Q: The target is Immunity protein 50 from Bizionia echini, possibly just one domain of it, and the binder is a 63-residue minibinder.

Target sequence: MILKGIRNQQIEFQILGYELPENYGPSYESNFLYLNLIIKSEFGNWQTDSCALSTTDVEKIIDWFYNLAQNTIITPQLCFKDKGISFEGIKKNARITNVRIYFHSECTPDNSETGKPYYVDLELNNLQLIEVSENFQTELNPFPSRGFEE

Starting binder: HKYTQEELIDAFINAFWDMYYEMGDKEVYEKEAEFDGRRYLLILERQPGTDEAKAKVEDISAN

Co-folded model of the target and the binder:
């Protein structure tokens, strides 16, 4: 899927499969996903396949974008412990949300500078927030949570 | 100053965004606000097991 941001910023997000395709559970690692990210940012452009999320992490992203479109639900941040991607609603009113997607550690370019913030900025209305949520669900659909966990 | 309904909703959202960071670990956080000469009770309630909070507004001008 493609997330188009402001000022020609963009994220292409693809789930390539499970990191351990033969491991059906009941382990925590059974649901780790292998991702490909192509990022166009104001800090440079890069591609990485070292960024990882679980099936549950993507489900939280789906819910987060959907809930941002609900004016009665306050959810300014989505962070994952020990993961190189996070999400922030940096500004919101009833019609428009400014979303910032941060990249850290394994999700940054190979030549990344310590302490430099890598991010892209989106400006989305409520219908676009729901559309992003639905697009993440479409990406996740081939990769159900496996085994006992998640 | 006279707020449109849309401007009033925007003011509530901005206030709840700030309250989210102010509430810390509290389960429920309440704050009074005044817009257009009317008094409101803003209520932010953290949802169990999530980082989400539910926002409620009560007009308390008559209390």
């Amino acid at each position: 899927m493609i997330l188009k941001g402001i000022r020609n910023q963009q994220i292409e997000f693809q789930i390539l499969g499970y990191e351990l395709p033969e491991n059906y559970g009941p382990s925590y690692e059974s649901n780790f996903l292998y991702l490909n990210l192509i990022i166009k940012s104001e800090f440079g452009n890069w591609q990485t396949d070292s960024c990882a999320l679980s099936t549950t992490d993507v489900e939280k992203i789906i819910d987060w974008f959907y809930n941002l479109a609900q004016n009665t639900i306050i959810t300014p941040q989505l962070c994952f412990k020990d993961k190189g991607i996070s999400f922030e609603g940096i500004k919101k009113n009833a019609r428009i949300t400014n979303v910032r997607i941060y990249f850290h550690s394994e999700c940054t370019p190979d030549n990344s500078e310590t302490g430099k913030p890598y991010y892209v900025d989106l400006e989305l209305n409520n219908l676009q927030l729901i559309e992003v949520s639905e697009n993440f669900q479409t990406e996740l659909n081939p990769f159900p949570s496996r085994g006992f966990e998640e | 100053h006279k707020y449109t309904q849309e401007e009033l909703i925007d003011a509530f959202i901005n206030a709840f965004w700030d309250m989210y960071y102010e509430m810390g670990d509290k389960e429920v956080y309440e704050k009074e606000a005044e817009f257009d000469g009317r008094r409101y009770l803003l209520i932010l309630e953290r949802q169990p097991g999530t980082d989400e909070a539910k926002a409620k507004v009560e007009d308390i001008s008559a209390n």

How does this design sit on the target?

A: Its first helix makes most of the contacts. At one end, binder Glu6 and Asp10 form salt bridges with target Arg95. Further along, Ile13 lies against the target's Asn71 and Lys92 to Ala94, while Phe16, Trp17, Tyr20 and Tyr21 gather around target Ile74 and Pro76. Binder Ala53 and Ala55, in the third strand, pair through their backbones with target Ile74 and Thr72. These structures, and every effect on binding described here, come from computation rather than experiment.

Q: What does Tyr21Val do in the binder's first helix?

A: It is predicted to be harmless, with no real gain either. Valine still rests on target Pro76, as tyrosine does, so a smaller nonpolar group seems sufficient in this setting. The parent sequence, meaning the best design so far, stays the same.

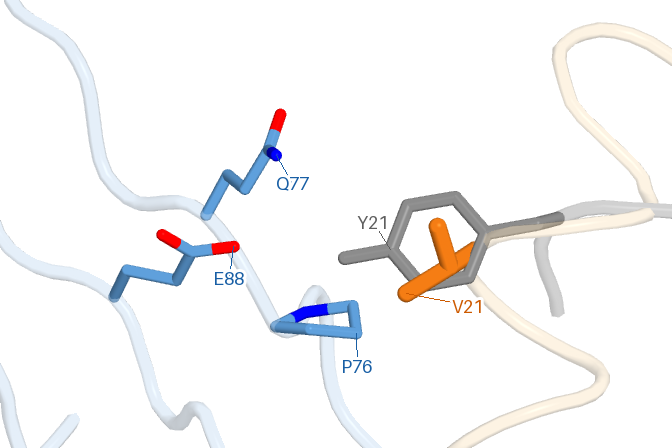
Tyr21Val near target Pro76, Gln77 and Glu88, with the old side chain gray, the new one orange and target residues blue. In every panel, a dashed line is a polar contact in that particular model; the discussion ignores those that don't recur across predictions.

Q: And Trp17Leu, one turn earlier?

A: This substitution is predicted to be very harmful. Tryptophan spans target Ile74, Pro76, Gly89 and Lys92, whereas the mutant has no reliable placement on the target. Leucine is hydrophobic too, but probably cannot cover the same area.

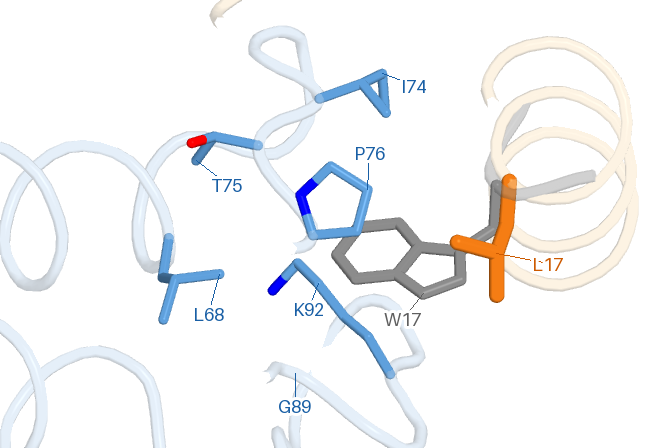
Trp17Leu, overlaid on the earlier pose, beside target Ile74, Pro76, Gly89 and Lys92.

Q: How about Trp17Ala?

A: Again the predicted harm is severe, and the binder finds no convincing position. A methyl group replaces the whole indole ring. Together with the leucine result, this suggests that the site needs a broad side chain.

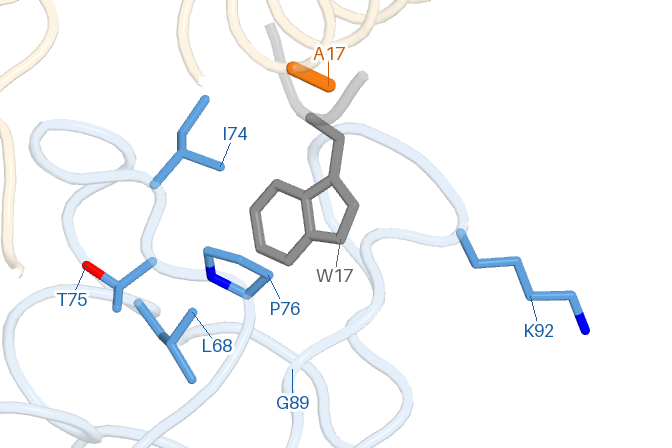
Trp17Ala with target Ile74, Pro76, Gly89 and Lys92.

Q: What happens with Asp10His/Ile13Phe?

A: The pair is predicted to be very harmful, leaving the binding mode uncertain. In the parent, Asp10 bonds to target Arg95 and the Ala94 backbone, and Ile13 nestles against target Asn71 and Lys92 to Ala94. Two rings may crowd this area, but their effects cannot be separated.

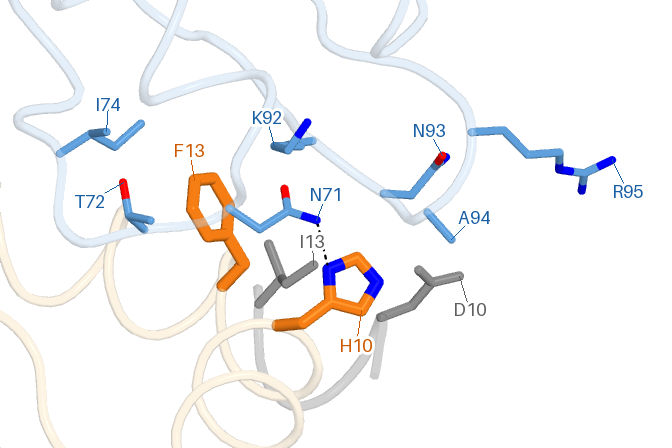
Asp10His/Ile13Phe near target Asn71, Lys92, Asn93, Ala94 and Arg95.

Q: Glu6Arg/Lys54Glu reverses two charges. How does it fare?

A: The prediction is that it is harmful, and no dependable pose emerges. Binder Lys54 only grazes target Thr72, but Glu6 forms a salt bridge with target Arg95. Arginine facing arginine could be repulsive, although either substitution may contribute.

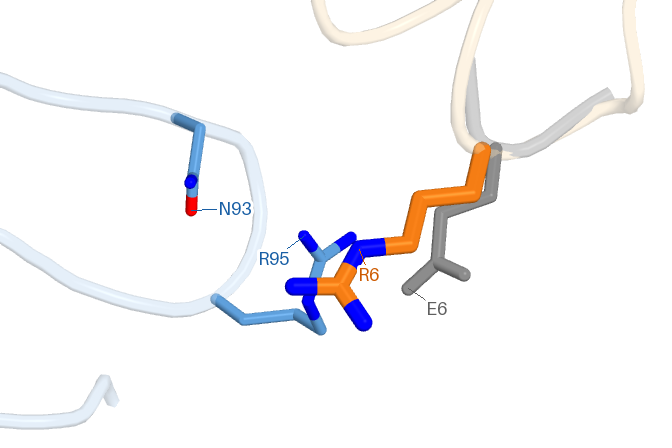
Glu6Arg, overlaid on the earlier pose, near target Asn93 and Arg95.

Q: What about Tyr21Glu?

A: It is predicted to be harmful, with no well-defined complex. Tyrosine and valine both offer target Pro76 a nonpolar surface. A carboxylate probably suits that contact poorly, especially with the target's acidic Glu88 nearby.

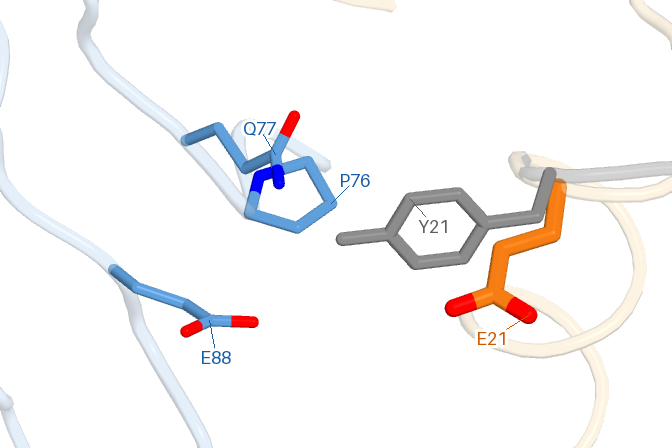
Tyr21Glu, overlaid on the earlier pose, beside target Pro76, Gln77 and Glu88.

Q: What comes of Asp51Asn/Glu52Gln, in the loop before the binder's third strand?

A: This mutant is predicted to be helpful and becomes the parent sequence. Asp51 merely brushes target Ile74, whereas Asn51 makes a backbone hydrogen bond to target Thr75. Gln52 keeps glutamate's hydrogen bond to target Asn67 and its contact with Ile73. Shedding two negative charges may let the loop settle against this uncharged stretch, but neither substitution can be credited alone.

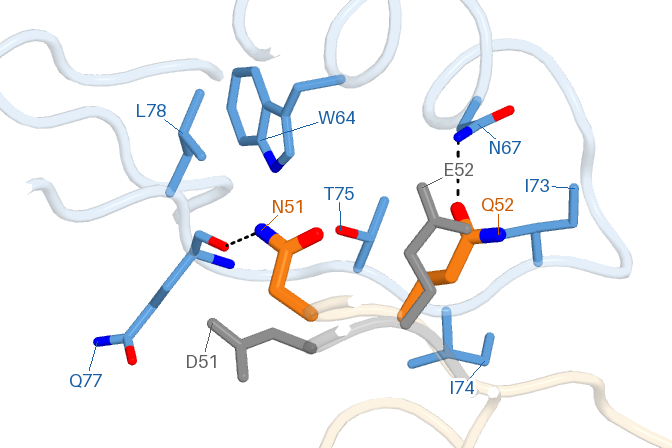
Asp51Asn/Glu52Gln alongside target Asn67, Ile73, Ile74 and Thr75.

Q: On that parent, what does Ile13Glu/Gln52Val do?

A: It is predicted to be very harmful, and the binder's placement becomes unreliable. Glutamate puts a charge where Ile13 fits against target Asn71 and Lys92 to Ala94, and valine cannot make Gln52's hydrogen bond to target Asn67. Either could be responsible.

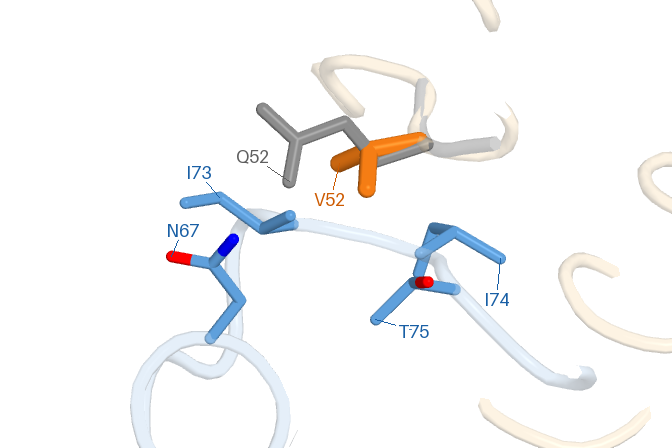
Gln52Val, overlaid on the earlier pose, near target Asn67, Ile73, Ile74 and Thr75.

Q: Tyr21Phe removes only a hydroxyl. What follows?

A: A harmful effect is predicted. The ring keeps target Pro76 but trades Gln77 for Glu88. Elsewhere, binder Phe16 and Leu44 leave target Ile74 and Gln52 loses its bond to target Asn67, while Trp17 gains contacts. Since valine is tolerated in the starting design, this rearrangement may matter more than the hydroxyl itself.

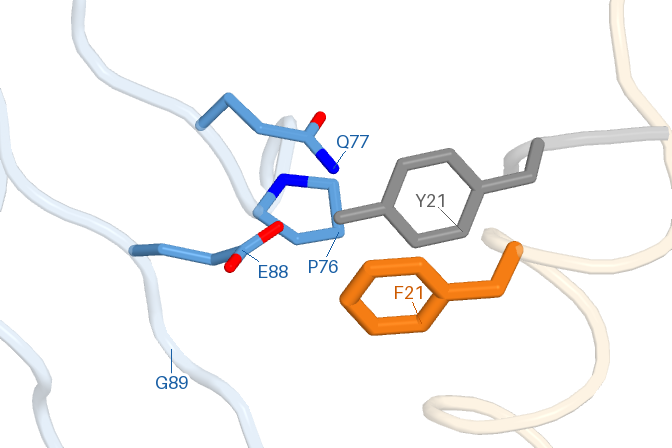
Tyr21Phe with target Pro76, Gln77, Glu88 and Gly89.

Q: And Asn51Arg, in the loop?

A: Arginine there is predicted to be harmful. It forms a hydrogen bond to target Gln77, but the backbone bond to Thr75 disappears. A long, flexible side chain may steady the loop less well.

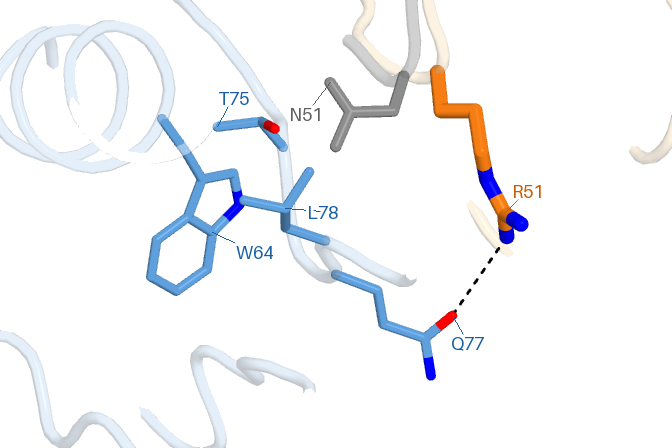
Asn51Arg near target Trp64, Thr75, Gln77 and Leu78.

Q: What does Ala55Ile do in the third strand?

A: It too is predicted to be harmful. Alanine pairs with the backbone of target Thr72 and touches both that residue and Ile74, while isoleucine holds no lasting contact. Binder Gln52 also loses target Asn67 and Ile73. The branched side chain probably keeps the two backbones apart.

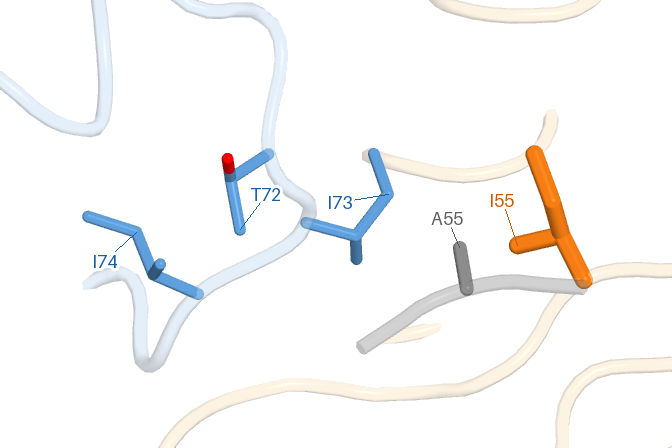
Ala55Ile opposite target Thr72, Ile73 and Ile74.

Q: How does Glu6His/Tyr21Asn compare with the parent?

A: The combination is predicted to be harmful. His6 only skims target Arg95, without the salt bridge, and the short, polar Asn21 gives up tyrosine's packing on target Pro76 and Gln77. Both ends of the helix lose contacts, so the cost cannot be assigned to one.

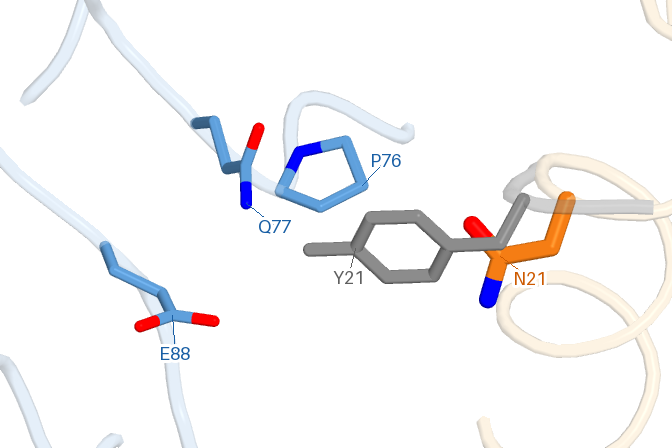
Tyr21Asn beside target Pro76, Gln77 and Glu88.

Q: What about Tyr20Phe?

A: This substitution is predicted to be very helpful, and it joins the parent sequence. Tyrosine touches target Ile74 and Pro76, whereas phenylalanine lies along Thr75, Pro76 and Gln77. The helix adjusts too: Glu6 reaches target Ala94, Ile9 meets Asn71, and Ile13 exchanges Asn93 and Ala94 for Ile73. With no hydroxyl to accommodate, the ring may seat more snugly.

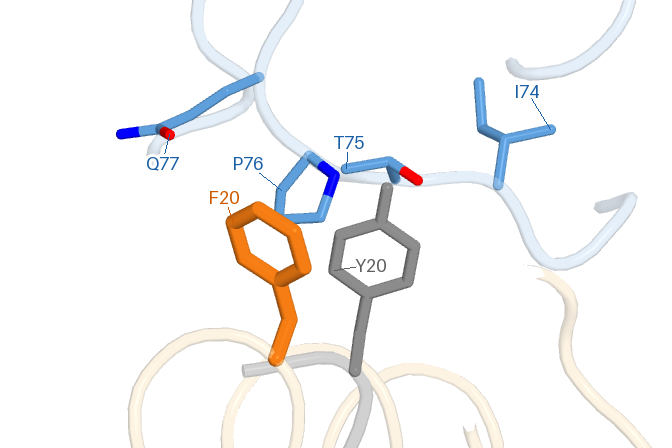
Tyr20Phe against target Ile74, Thr75, Pro76 and Gln77.

Q: With Phe20 in place, what does Tyr21Phe do?

A: Here it is predicted to be very harmful. In this parent, Tyr21 hydrogen-bonds to target Glu88 as well as touching Pro76 and Gln77. Phenylalanine keeps Pro76 and lies against Glu88 but cannot make that bond, which may explain the larger penalty. Binder Ile9 also loses target Asn71 and Ala94.

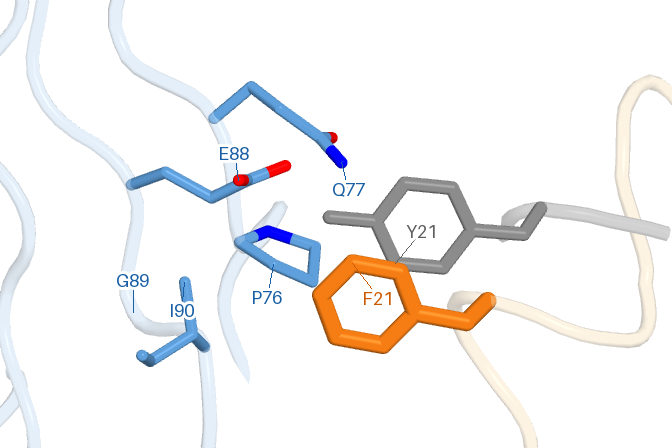
Tyr21Phe near target Pro76, Gln77, Glu88 and Ile90.

Q: What is the outcome for Glu6Phe/Ala53Leu?

A: Predictions mark it as harmful. Phe6 scarcely reaches target Arg95, and its salt bridge is gone, though binder Asp10 picks one up. Leu53 replaces alanine's backbone bond to target Thr75 with one to Ile73 and leans on Ile73 and Ile74, suggesting that the strand has shifted.

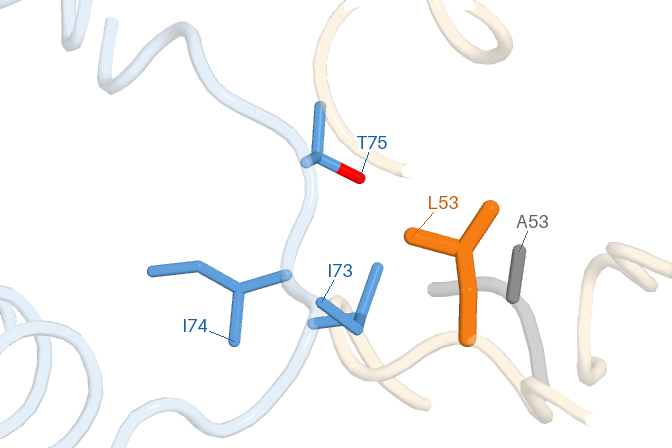
Ala53Leu near target Ile73, Ile74 and Thr75, with the old binder overlaid on the new pose.

Q: And Ala53Leu alone?

A: It is predicted to be harmful by itself. The backbone bond again moves from target Thr75 to Ile73, and binder Glu6, though unchanged, loses target Ala94 and Arg95. Leucine adds packing on target Ile73 and Ile74, but apparently at the price of displacing the binder.

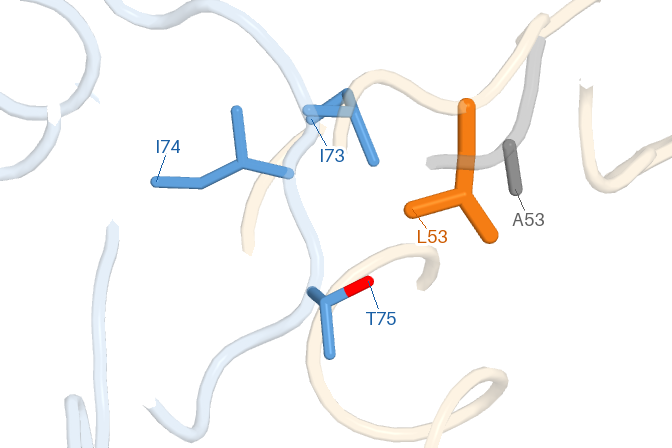
Ala53Leu alone beside target Ile73, Ile74 and Thr75, with the old binder overlaid on the new pose.

Q: Back on the helix, what does Asp10Thr do?

A: Threonine is predicted to be helpful and is carried into the parent sequence. Like aspartate, it touches target Asn93 and hydrogen-bonds to the Ala94 backbone, so the contacts do not explain the gain. Asp10 has no salt bridge in the Phe20 design, and a neutral group may simply be easier to bury.

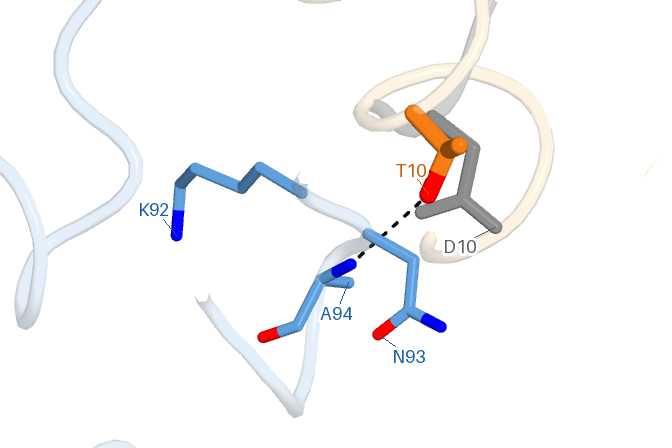
Asp10Thr with target Lys92, Asn93 and Ala94.

Q: What happens with Glu6Gln?

A: The mutant is predicted to be very harmful. Glutamine still touches target Ala94 but loses both the packing and the salt bridge with Arg95. Binder Thr10 also loses its bond to the Ala94 backbone, and Phe20 and Gln52 let go of target Gln77. Since the shape hardly changes, the negative charge probably matters.

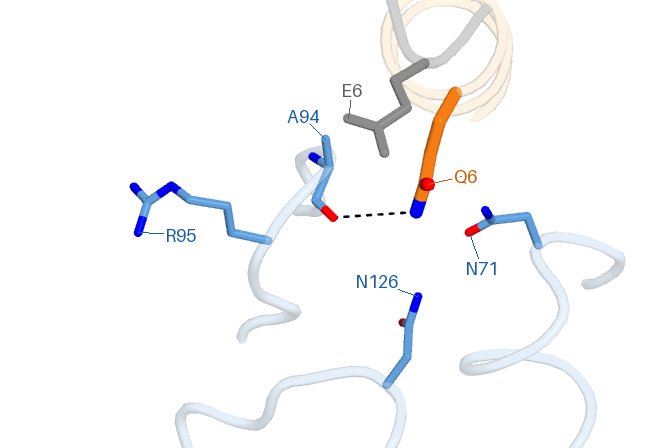
Glu6Gln near target Asn71, Ala94 and Arg95.

Q: And Glu6Lys/Ile9Lys?

A: Severe harm is predicted, with no trustworthy arrangement of the complex. Lys6 brings a positive charge toward target Arg95 in place of the salt bridge, and Lys9 replaces the isoleucine resting on target Asn71. Repulsion is plausible, though the two effects are not separated.

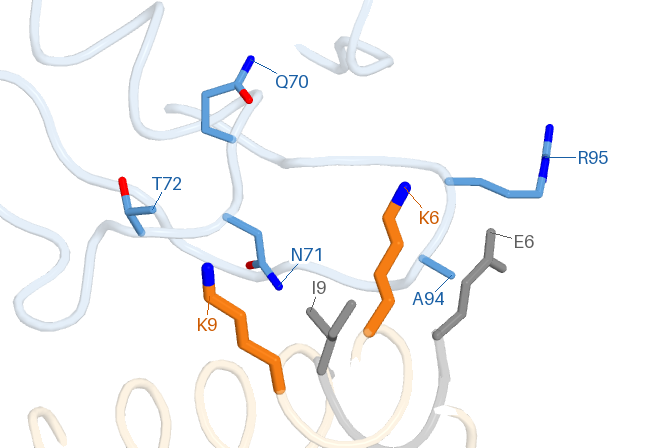
Glu6Lys/Ile9Lys near target Gln70, Asn71, Ala94 and Arg95.

Q: Which design comes out best overall?

A: The one carrying Asp10Thr/Tyr20Phe/Asp51Asn/Glu52Gln. It is predicted to bind far better than the starting design, and its interface is modelled with confidence.

Final binder: HKYTQEELITAFINAFWDMFYEMGDKEVYEKEAEFDGRRYLLILERQPGTNQAKAKVEDISAN

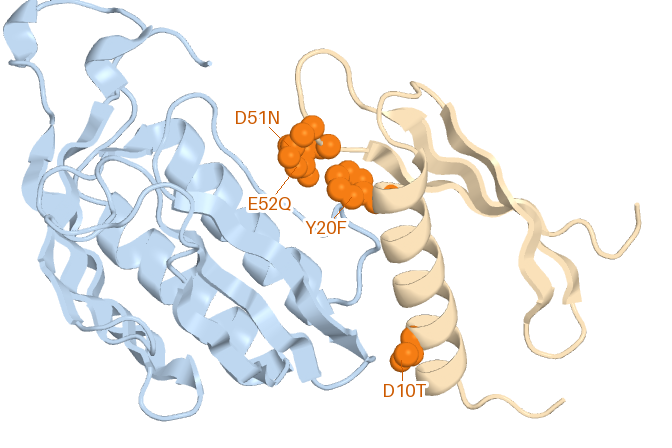
The whole final complex, with the target pale blue, the binder pale orange and side chains that differ from the start as orange spheres.

Q: So what does this target want from a binder?

A: The predictions favor a helix with an aromatic cluster around target Pro76. Binder Trp17 supplies a broad ring, which in the final design also reaches target Leu68, Gly89, Lys91 and Lys92 and bonds to the Ile74 backbone. Position 20 prefers phenylalanine to tyrosine, while position 21 then favors tyrosine, whose hydroxyl meets target Glu88. At the other end, they favor acidic Glu6 opposite target Arg95 and neutral Thr10 at the Ala94 backbone. Ile9 and Ile13 rest on target Asn71, though neither is changed alone.

In the binder's loop, the uncharged pair Asn51 and Gln52 is preferred, with Gln52 ultimately bonding to target Thr75 and the Gln77 backbone. Small alanines at 53 and 55 appear to let the strand lie close to target Ile73 and Thr75. The predictions argue against shrinking Trp17, removing the negative charge at 6, placing glutamate at 21 or arginine at 51, and adding bulk at 53 or 55.